The target was a bacterial relaxase/mobilization nuclease domain-containing protein, possibly just one domain of it. Its sequence was: MAYVKMKAIKATVKKVMDYILQEEKVGAKNLVYGHEVTPEFADLEFEMTIENSKRAKGDYSKVGGKENLAYHLIQSFNLKDKVSPELAHEIGKKLAEQFTKGDYEFVVSTHTDTDHLHNHIVINAYSHKT

The starting binder was an antibody Fv, numbered here sequentially along each chain: VH: QVQLVQSGAEVKKPGSSVKVSCKASGGNMKFSLYSWVRQAPGQGLEWMGGIFLYRKAINYAQKFQGRVTITADESTSTAYMELSSLRSEDTAVYYCARTNPGLRRRNPEDVWGQGTMVTVSS VL: QSVLTQPPSVSGAPGQRVTISCTGGNSNDGYRNYVHWYQQLPGAAPKLLIYGKRSRFSGVPDRFSGSQSGTSASLAITGLQADDEADYYCQSMEGRGARLFFGGGTQLTVL

Here is the predicted structure of the unmutated complex.
């Protein structure tokens, strides 16, 4: 069964996105998915959504500082499960969909650079729907 | 919505330079890709280069490397393209275009200026 | 640097279906090399029709459709109308939005 770990992202989303999208980690299969965002620009698109959501609530404070900007989920698969990269990716997408109920932007990246498959899921802390 | 207004037509002599401006009526310039595209009479679209402030990136098409300079002024929401060492084959309409990088599926933005005719003649 | 190849012209009769091909160099399917399509009417700036392989831009009729697989992309226009007579360009992006390039354009004639 997969193990899931979650972290809050308080600084910049760019660093996390750059890490999870590295060519050496995603490999030739390039199993990358964006919900309501283009993965290659997800850091920018998250920042735009955060800015818009804050303004809609009358909050003009600068993005960043002590607030949570995003959440980073790491889903790890056991070698014994014999999950294909493609199936692992679909499982990650389903986890993200269930977690967000479609109300938050997210990126799913499946890392295939080691024997243990990992999904990296980065979810905007601010909804594109509010 | 956002409009791009370019500077007026210019007539130039060979060997001179031209600088075309492109002013946006709204939006945050930081989040958009500004591209310069030209079209000679009867010819296709030719990307010259672009500026993407969020990534601090400026890129030029190889054909124009060394002759084109693209800049932006965030305080005036204005992008600029300067082309030096003009020749008669540089006679064209010069467009600026503003897009969301990657053309976001939810809120795509693709806005073009009206074009600036630059005529190079002796 | 990258080249997008389009046929120089296509034609069709009113009501027919036409397709315009666009083939690129070393594109990966569904990764960073999405193909976009523009219509340019005589004397006008280009207008976006199709983005992100197959998404229609605001106000574009559903008789315009796009597809992309591998190094090939295609624009299809069904129910061809006289007003569709225009130049059509495919366009793609390299890297993380660092560079853009256009195909050579396709002149559509409605006969």

The site was largely acidic. A loop carrying the target's Glu36, Thr38, Glu40 and Phe41 led into a helix bearing Asp43, Leu44, Glu45, Glu47, Met48 and Glu51, with Lys14, Glu105 and His128 also contributing. All structures were computed, and every verdict on binding is a prediction from a score of the modeled interface, not a measurement. Each design was made from, and compared with, the best one so far, called the template.

The first design put tyrosine in place of heavy-chain Arg55, a CDR-H2 residue that formed a salt bridge with the target's Asp43 and a hydrogen bond to the backbone of Glu40. It was far superior by the score and became the template. The tyrosine lay against Phe41, Asp43 and Leu44 and hydrogen-bonded to Asp43, while heavy-chain Tyr54 gained contact with Glu47 and the heavy-chain Gly102 backbone bonded to Thr38. The ring probably helped by covering nonpolar surface while still offering the aspartate a polar partner.

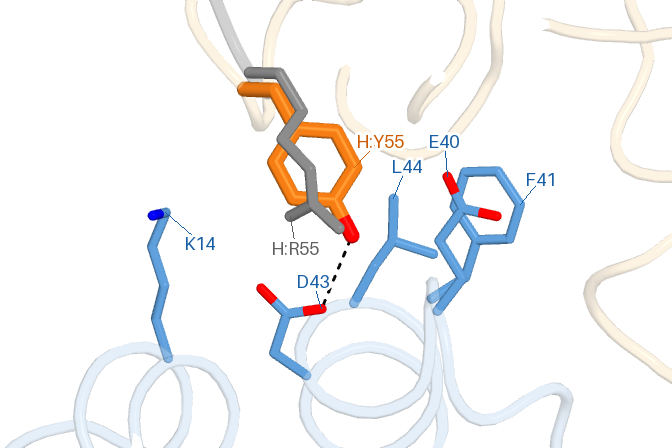
Tyrosine (orange) in place of heavy-chain Arg55 (gray), with the target's Lys14, Glu40, Phe41, Asp43 and Leu44 in blue. The close-ups each come from a single predicted structure, whose polar contacts are dashed; some don't hold up in repeat predictions, and the text doesn't count them.

Next came phenylalanine in place of heavy-chain Met29, a CDR-H1 residue with no lasting target contact. The design was inferior by the score. The phenylalanine found no partner either, and light-chain Arg96 lost contact with the target's Phe41. The bulkier residue may have acted indirectly, through loop shape.

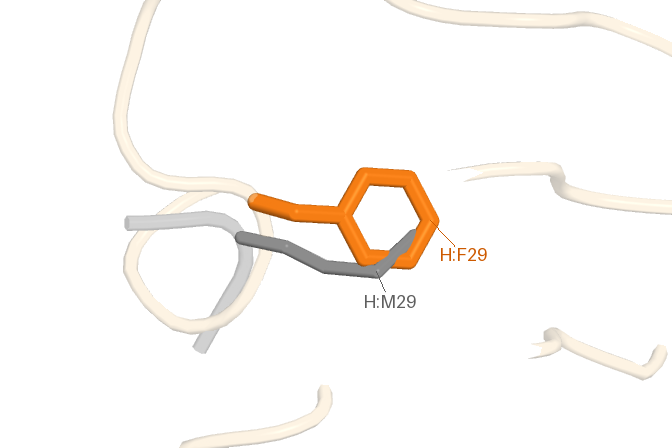
Phenylalanine in place of heavy-chain Met29, with no target residue near enough to show.

Glutamine was then tried in place of heavy-chain Tyr55, which touched the target's Phe41, Asp43 and Leu44. By the score, this was far inferior to the template. No reliable pose emerged, suggesting that a flexible amide could not stand in for the ring.

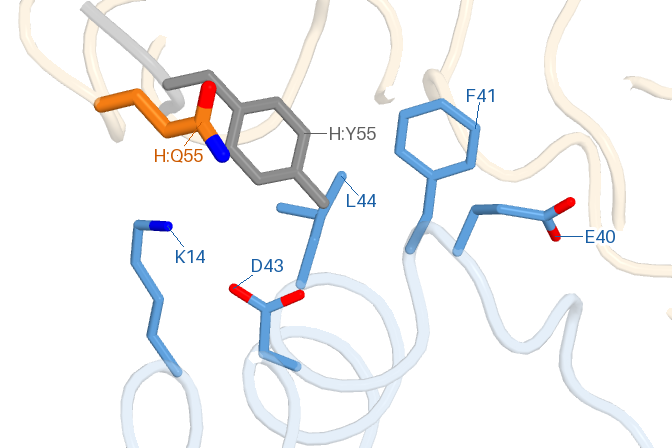
Glutamine in place of heavy-chain Tyr55, with the target's Lys14, Glu40, Phe41, Asp43 and Leu44.

In CDR-L1, glycine went in place of light-chain Arg32, which rested against the target's Glu40 and formed a salt bridge with it. The score was essentially unchanged, and the template stayed. Glycine made no steady contact, so that ion pair apparently contributed little.

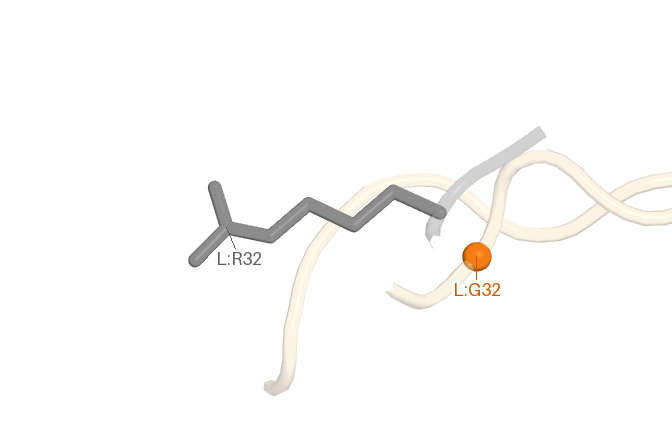
Glycine in place of light-chain Arg32, with the old binder overlaid on the new pose and no target residue near enough to show.

Another design had asparagine in place of heavy-chain Tyr54, a CDR-H2 residue that lay across the target's Asp43, Leu44 and Glu47 and hydrogen-bonded to Glu47. It proved far inferior by the score. The complex could not be modeled with confidence, plausibly because the short polar side chain left that face of the helix uncovered.

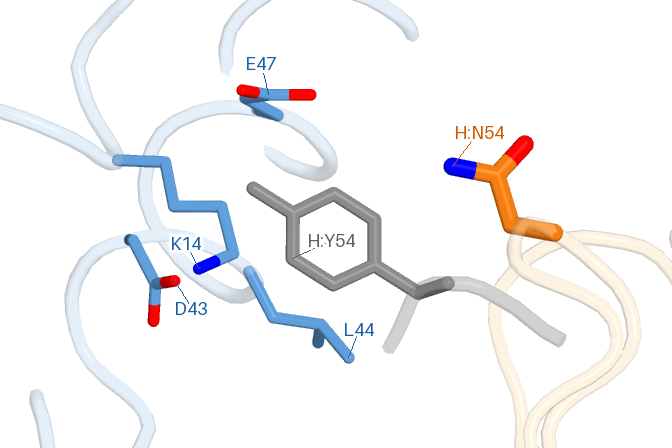
Asparagine in place of heavy-chain Tyr54, overlaid on the template's pose beside the target's Lys14, Asp43, Leu44 and Glu47.

Nearby in CDR-H2, leucine was put in place of heavy-chain Phe52, which touched the target's Leu44. This design, superior by the score, became the template. Leucine kept the Leu44 contact, while heavy-chain Arg106 lost its salt bridge to Glu36. The contacts did not explain the gain, though a smaller nonpolar residue may have fitted more easily near the two tyrosines.

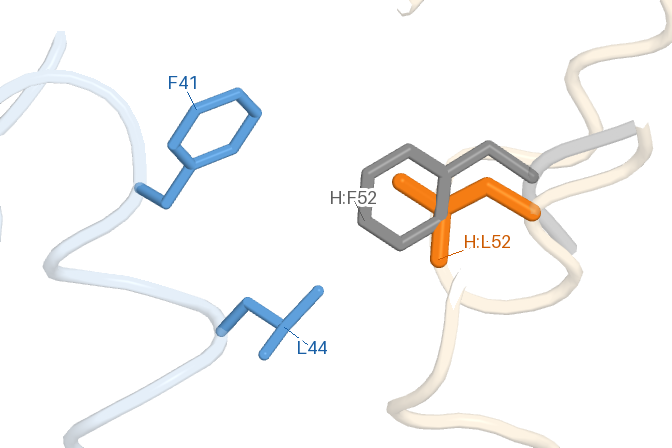
Leucine in place of heavy-chain Phe52, with the target's Phe41 and Leu44.

Asparagine was next placed at heavy-chain position 55, in place of the tyrosine that covered the target's Phe41 and Leu44 and bonded to Asp43. The result was far inferior by the score. Asparagine made no stable contact, probably being too short to reach. Heavy-chain Tyr54 gained a hydrogen bond to Asp43 but stopped lying against Glu47, and added contacts from heavy-chain Leu52 and Arg106 did not make up the loss.

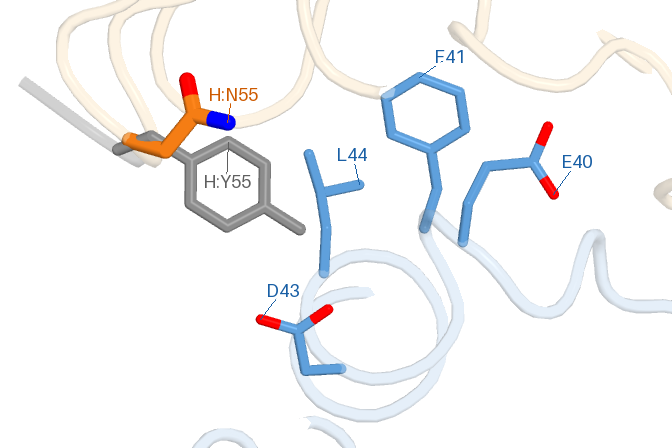
Asparagine in place of heavy-chain Tyr55, with the target's Glu40, Phe41, Asp43 and Leu44.

Arginine in place of heavy-chain Tyr55 restored the starting residue, removing the ring from the target's Phe41, Asp43 and Leu44. By the score it was inferior, and Tyr55 stayed. Arginine again paired with Asp43 and the Glu40 backbone and also touched Phe41, but it missed Leu44. Its length and charge seemed to replace only part of what tyrosine supplied.

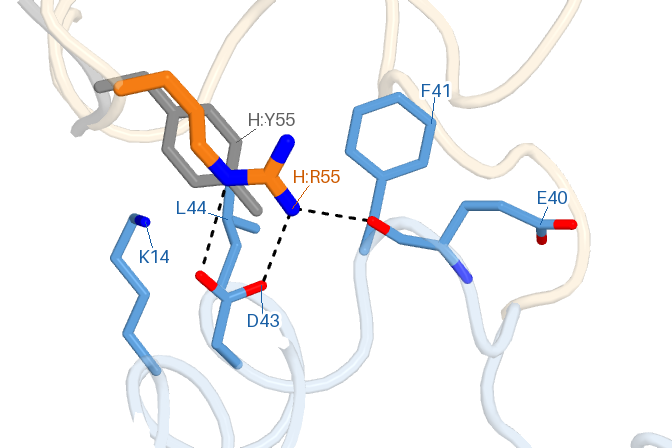
Arginine in place of heavy-chain Tyr55, with the target's Lys14, Glu40, Phe41, Asp43 and Leu44.

In CDR-H3, glutamine went in place of heavy-chain Arg104, which formed salt bridges with the target's Glu45 and Glu105 and a hydrogen bond to Thr49. The design was comparable by the score and was not kept. Glutamine settled against Thr38, bonding to it through the backbone, and light-chain Arg32 gained a salt bridge to Glu40. The new contacts may have offset the old, or the charge may have mattered little.

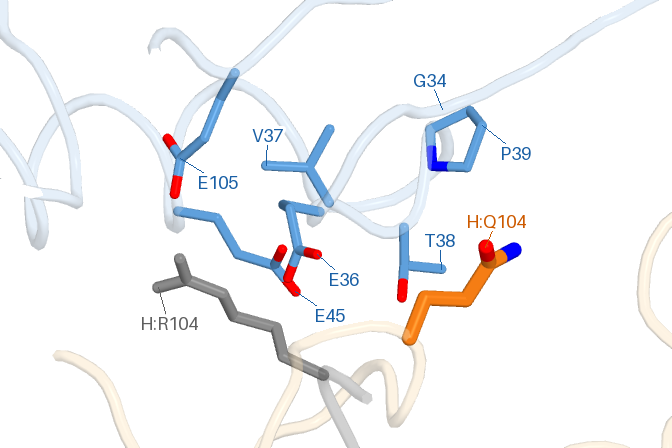
Glutamine in place of heavy-chain Arg104, with target residues including Glu36, Thr38, Glu45 and Glu105.

The following design had serine in place of heavy-chain Tyr55, the partner of the target's Phe41, Asp43 and Leu44. It was far inferior by the score and gave no trustworthy pose. A hydroxyl without the ring's reach and surface was apparently not enough.

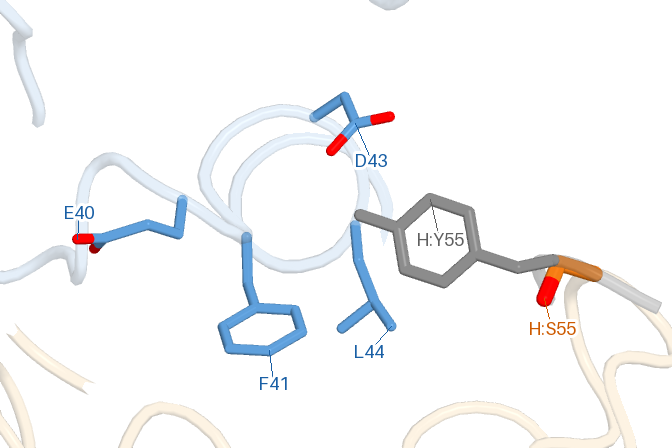
Serine in place of heavy-chain Tyr55, overlaid on the template's pose beside the target's Glu40, Phe41, Asp43 and Leu44.

Lysine was then put in place of light-chain Arg32, which in this template only grazed the target's Glu40. The score stayed about level, so arginine remained. Lysine made equally faint contact, and together with the glycine design this suggested a tolerant position.

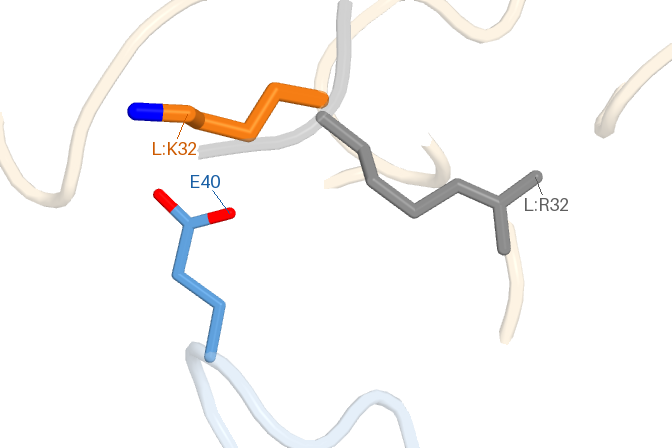
Lysine in place of light-chain Arg32, with the target's Glu40.

Phenylalanine in place of heavy-chain Tyr54 removed the hydroxyl from a residue that covered the target's Asp43, Leu44 and Glu47 and bonded to Glu47. This design was on a par with the template by the score and was not adopted. The ring still touched the same residues, and heavy-chain Arg106 regained its salt bridge to Glu36. Set beside the asparagine result, this implied that the ring mattered more than the hydrogen bond.

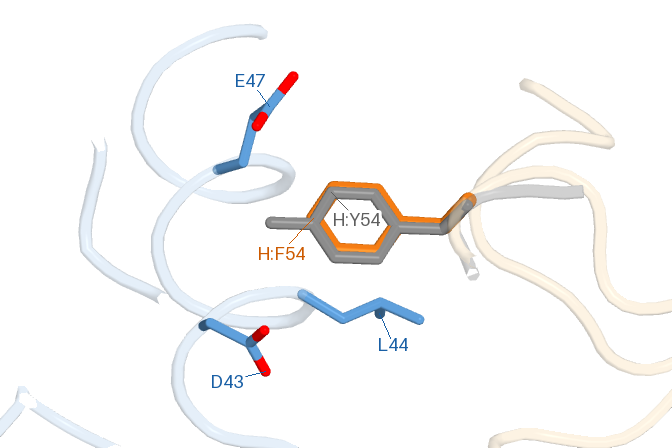
Phenylalanine in place of heavy-chain Tyr54, with the target's Asp43, Leu44 and Glu47.

In CDR-H1, methionine was tried in place of heavy-chain Phe31, which sat against the target's Leu44, Glu47, Met48 and Glu51. The design came out inferior by the score. Methionine kept these contacts except for Glu51, while heavy-chain Leu52 reached Phe41 and heavy-chain Arg105 bonded to Thr49 and the Glu45 backbone. A broad, rigid ring probably covered the helix better than a flexible chain.

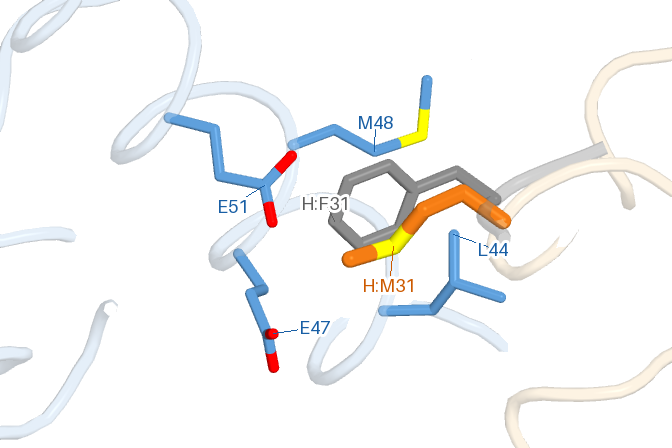
Methionine in place of heavy-chain Phe31, with the target's Leu44, Glu47, Met48 and Glu51.

In CDR-L3, aspartate went in place of light-chain Gly97, which had no regular contact with the target. It was superior by the score and became the template. Aspartate made no steady contact either, and light-chain Met93 no longer touched the target's Phe41, so the contacts left the gain unexplained. Replacing glycine may have stiffened the loop that presents light-chain Arg96.

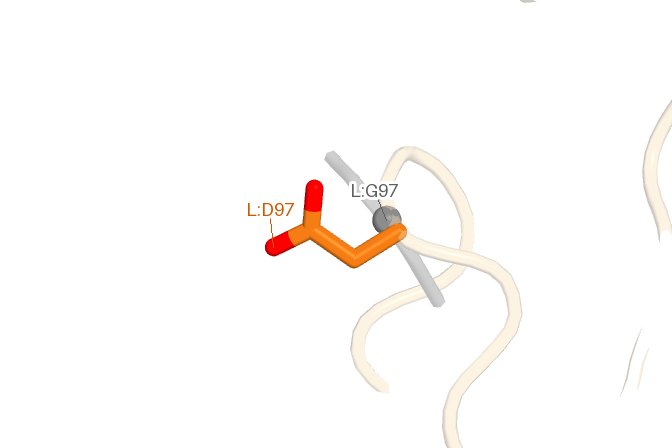
Aspartate in place of light-chain Gly97, with no target residue near enough to show.

The best design overall carried heavy-chain Leu52 and Tyr55 and light-chain Asp97. It was far superior to the start by the score, and its interface was predicted with confidence. Its sequence was: VH: QVQLVQSGAEVKKPGSSVKVSCKASGGNMKFSLYSWVRQAPGQGLEWMGGILLYYKAINYAQKFQGRVTITADESTSTAYMELSSLRSEDTAVYYCARTNPGLRRRNPEDVWGQGTMVTVSS VL: QSVLTQPPSVSGAPGQRVTISCTGGNSNDGYRNYVHWYQQLPGAAPKLLIYGKRSRFSGVPDRFSGSQSGTSASLAITGLQADDEADYYCQSMEGRDARLFFGGGTQLTVL

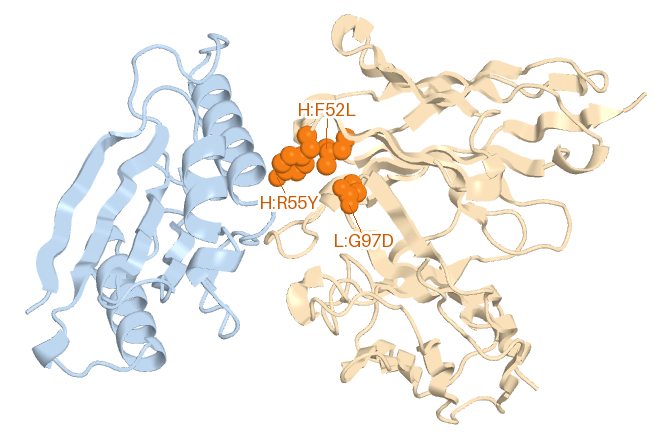
The whole final complex, with the target in pale blue, the binder in pale orange and the changed side chains as orange spheres.

The predictions favored covering the nonpolar patch of the target's Phe41, Leu44 and Met48, acidic as its surroundings were. That meant tyrosine at heavy-chain 55, combining ring contact with a hydrogen bond to Asp43, either tyrosine or phenylalanine at 54, phenylalanine over methionine at 31, and leucine over phenylalanine at 52. Around this core, heavy-chain Arg105 and Arg106 met the target's Glu105, and light-chain Arg96 met Asp43, although none of these arginines was itself varied. Positive charge was dispensable at heavy-chain 104 and light-chain 32. Away from direct contact, the predictions preferred aspartate to glycine at light-chain 97 and methionine to phenylalanine at heavy-chain 29. They weighed most heavily against small or neutral polar side chains in place of the rings at heavy-chain 54 and 55.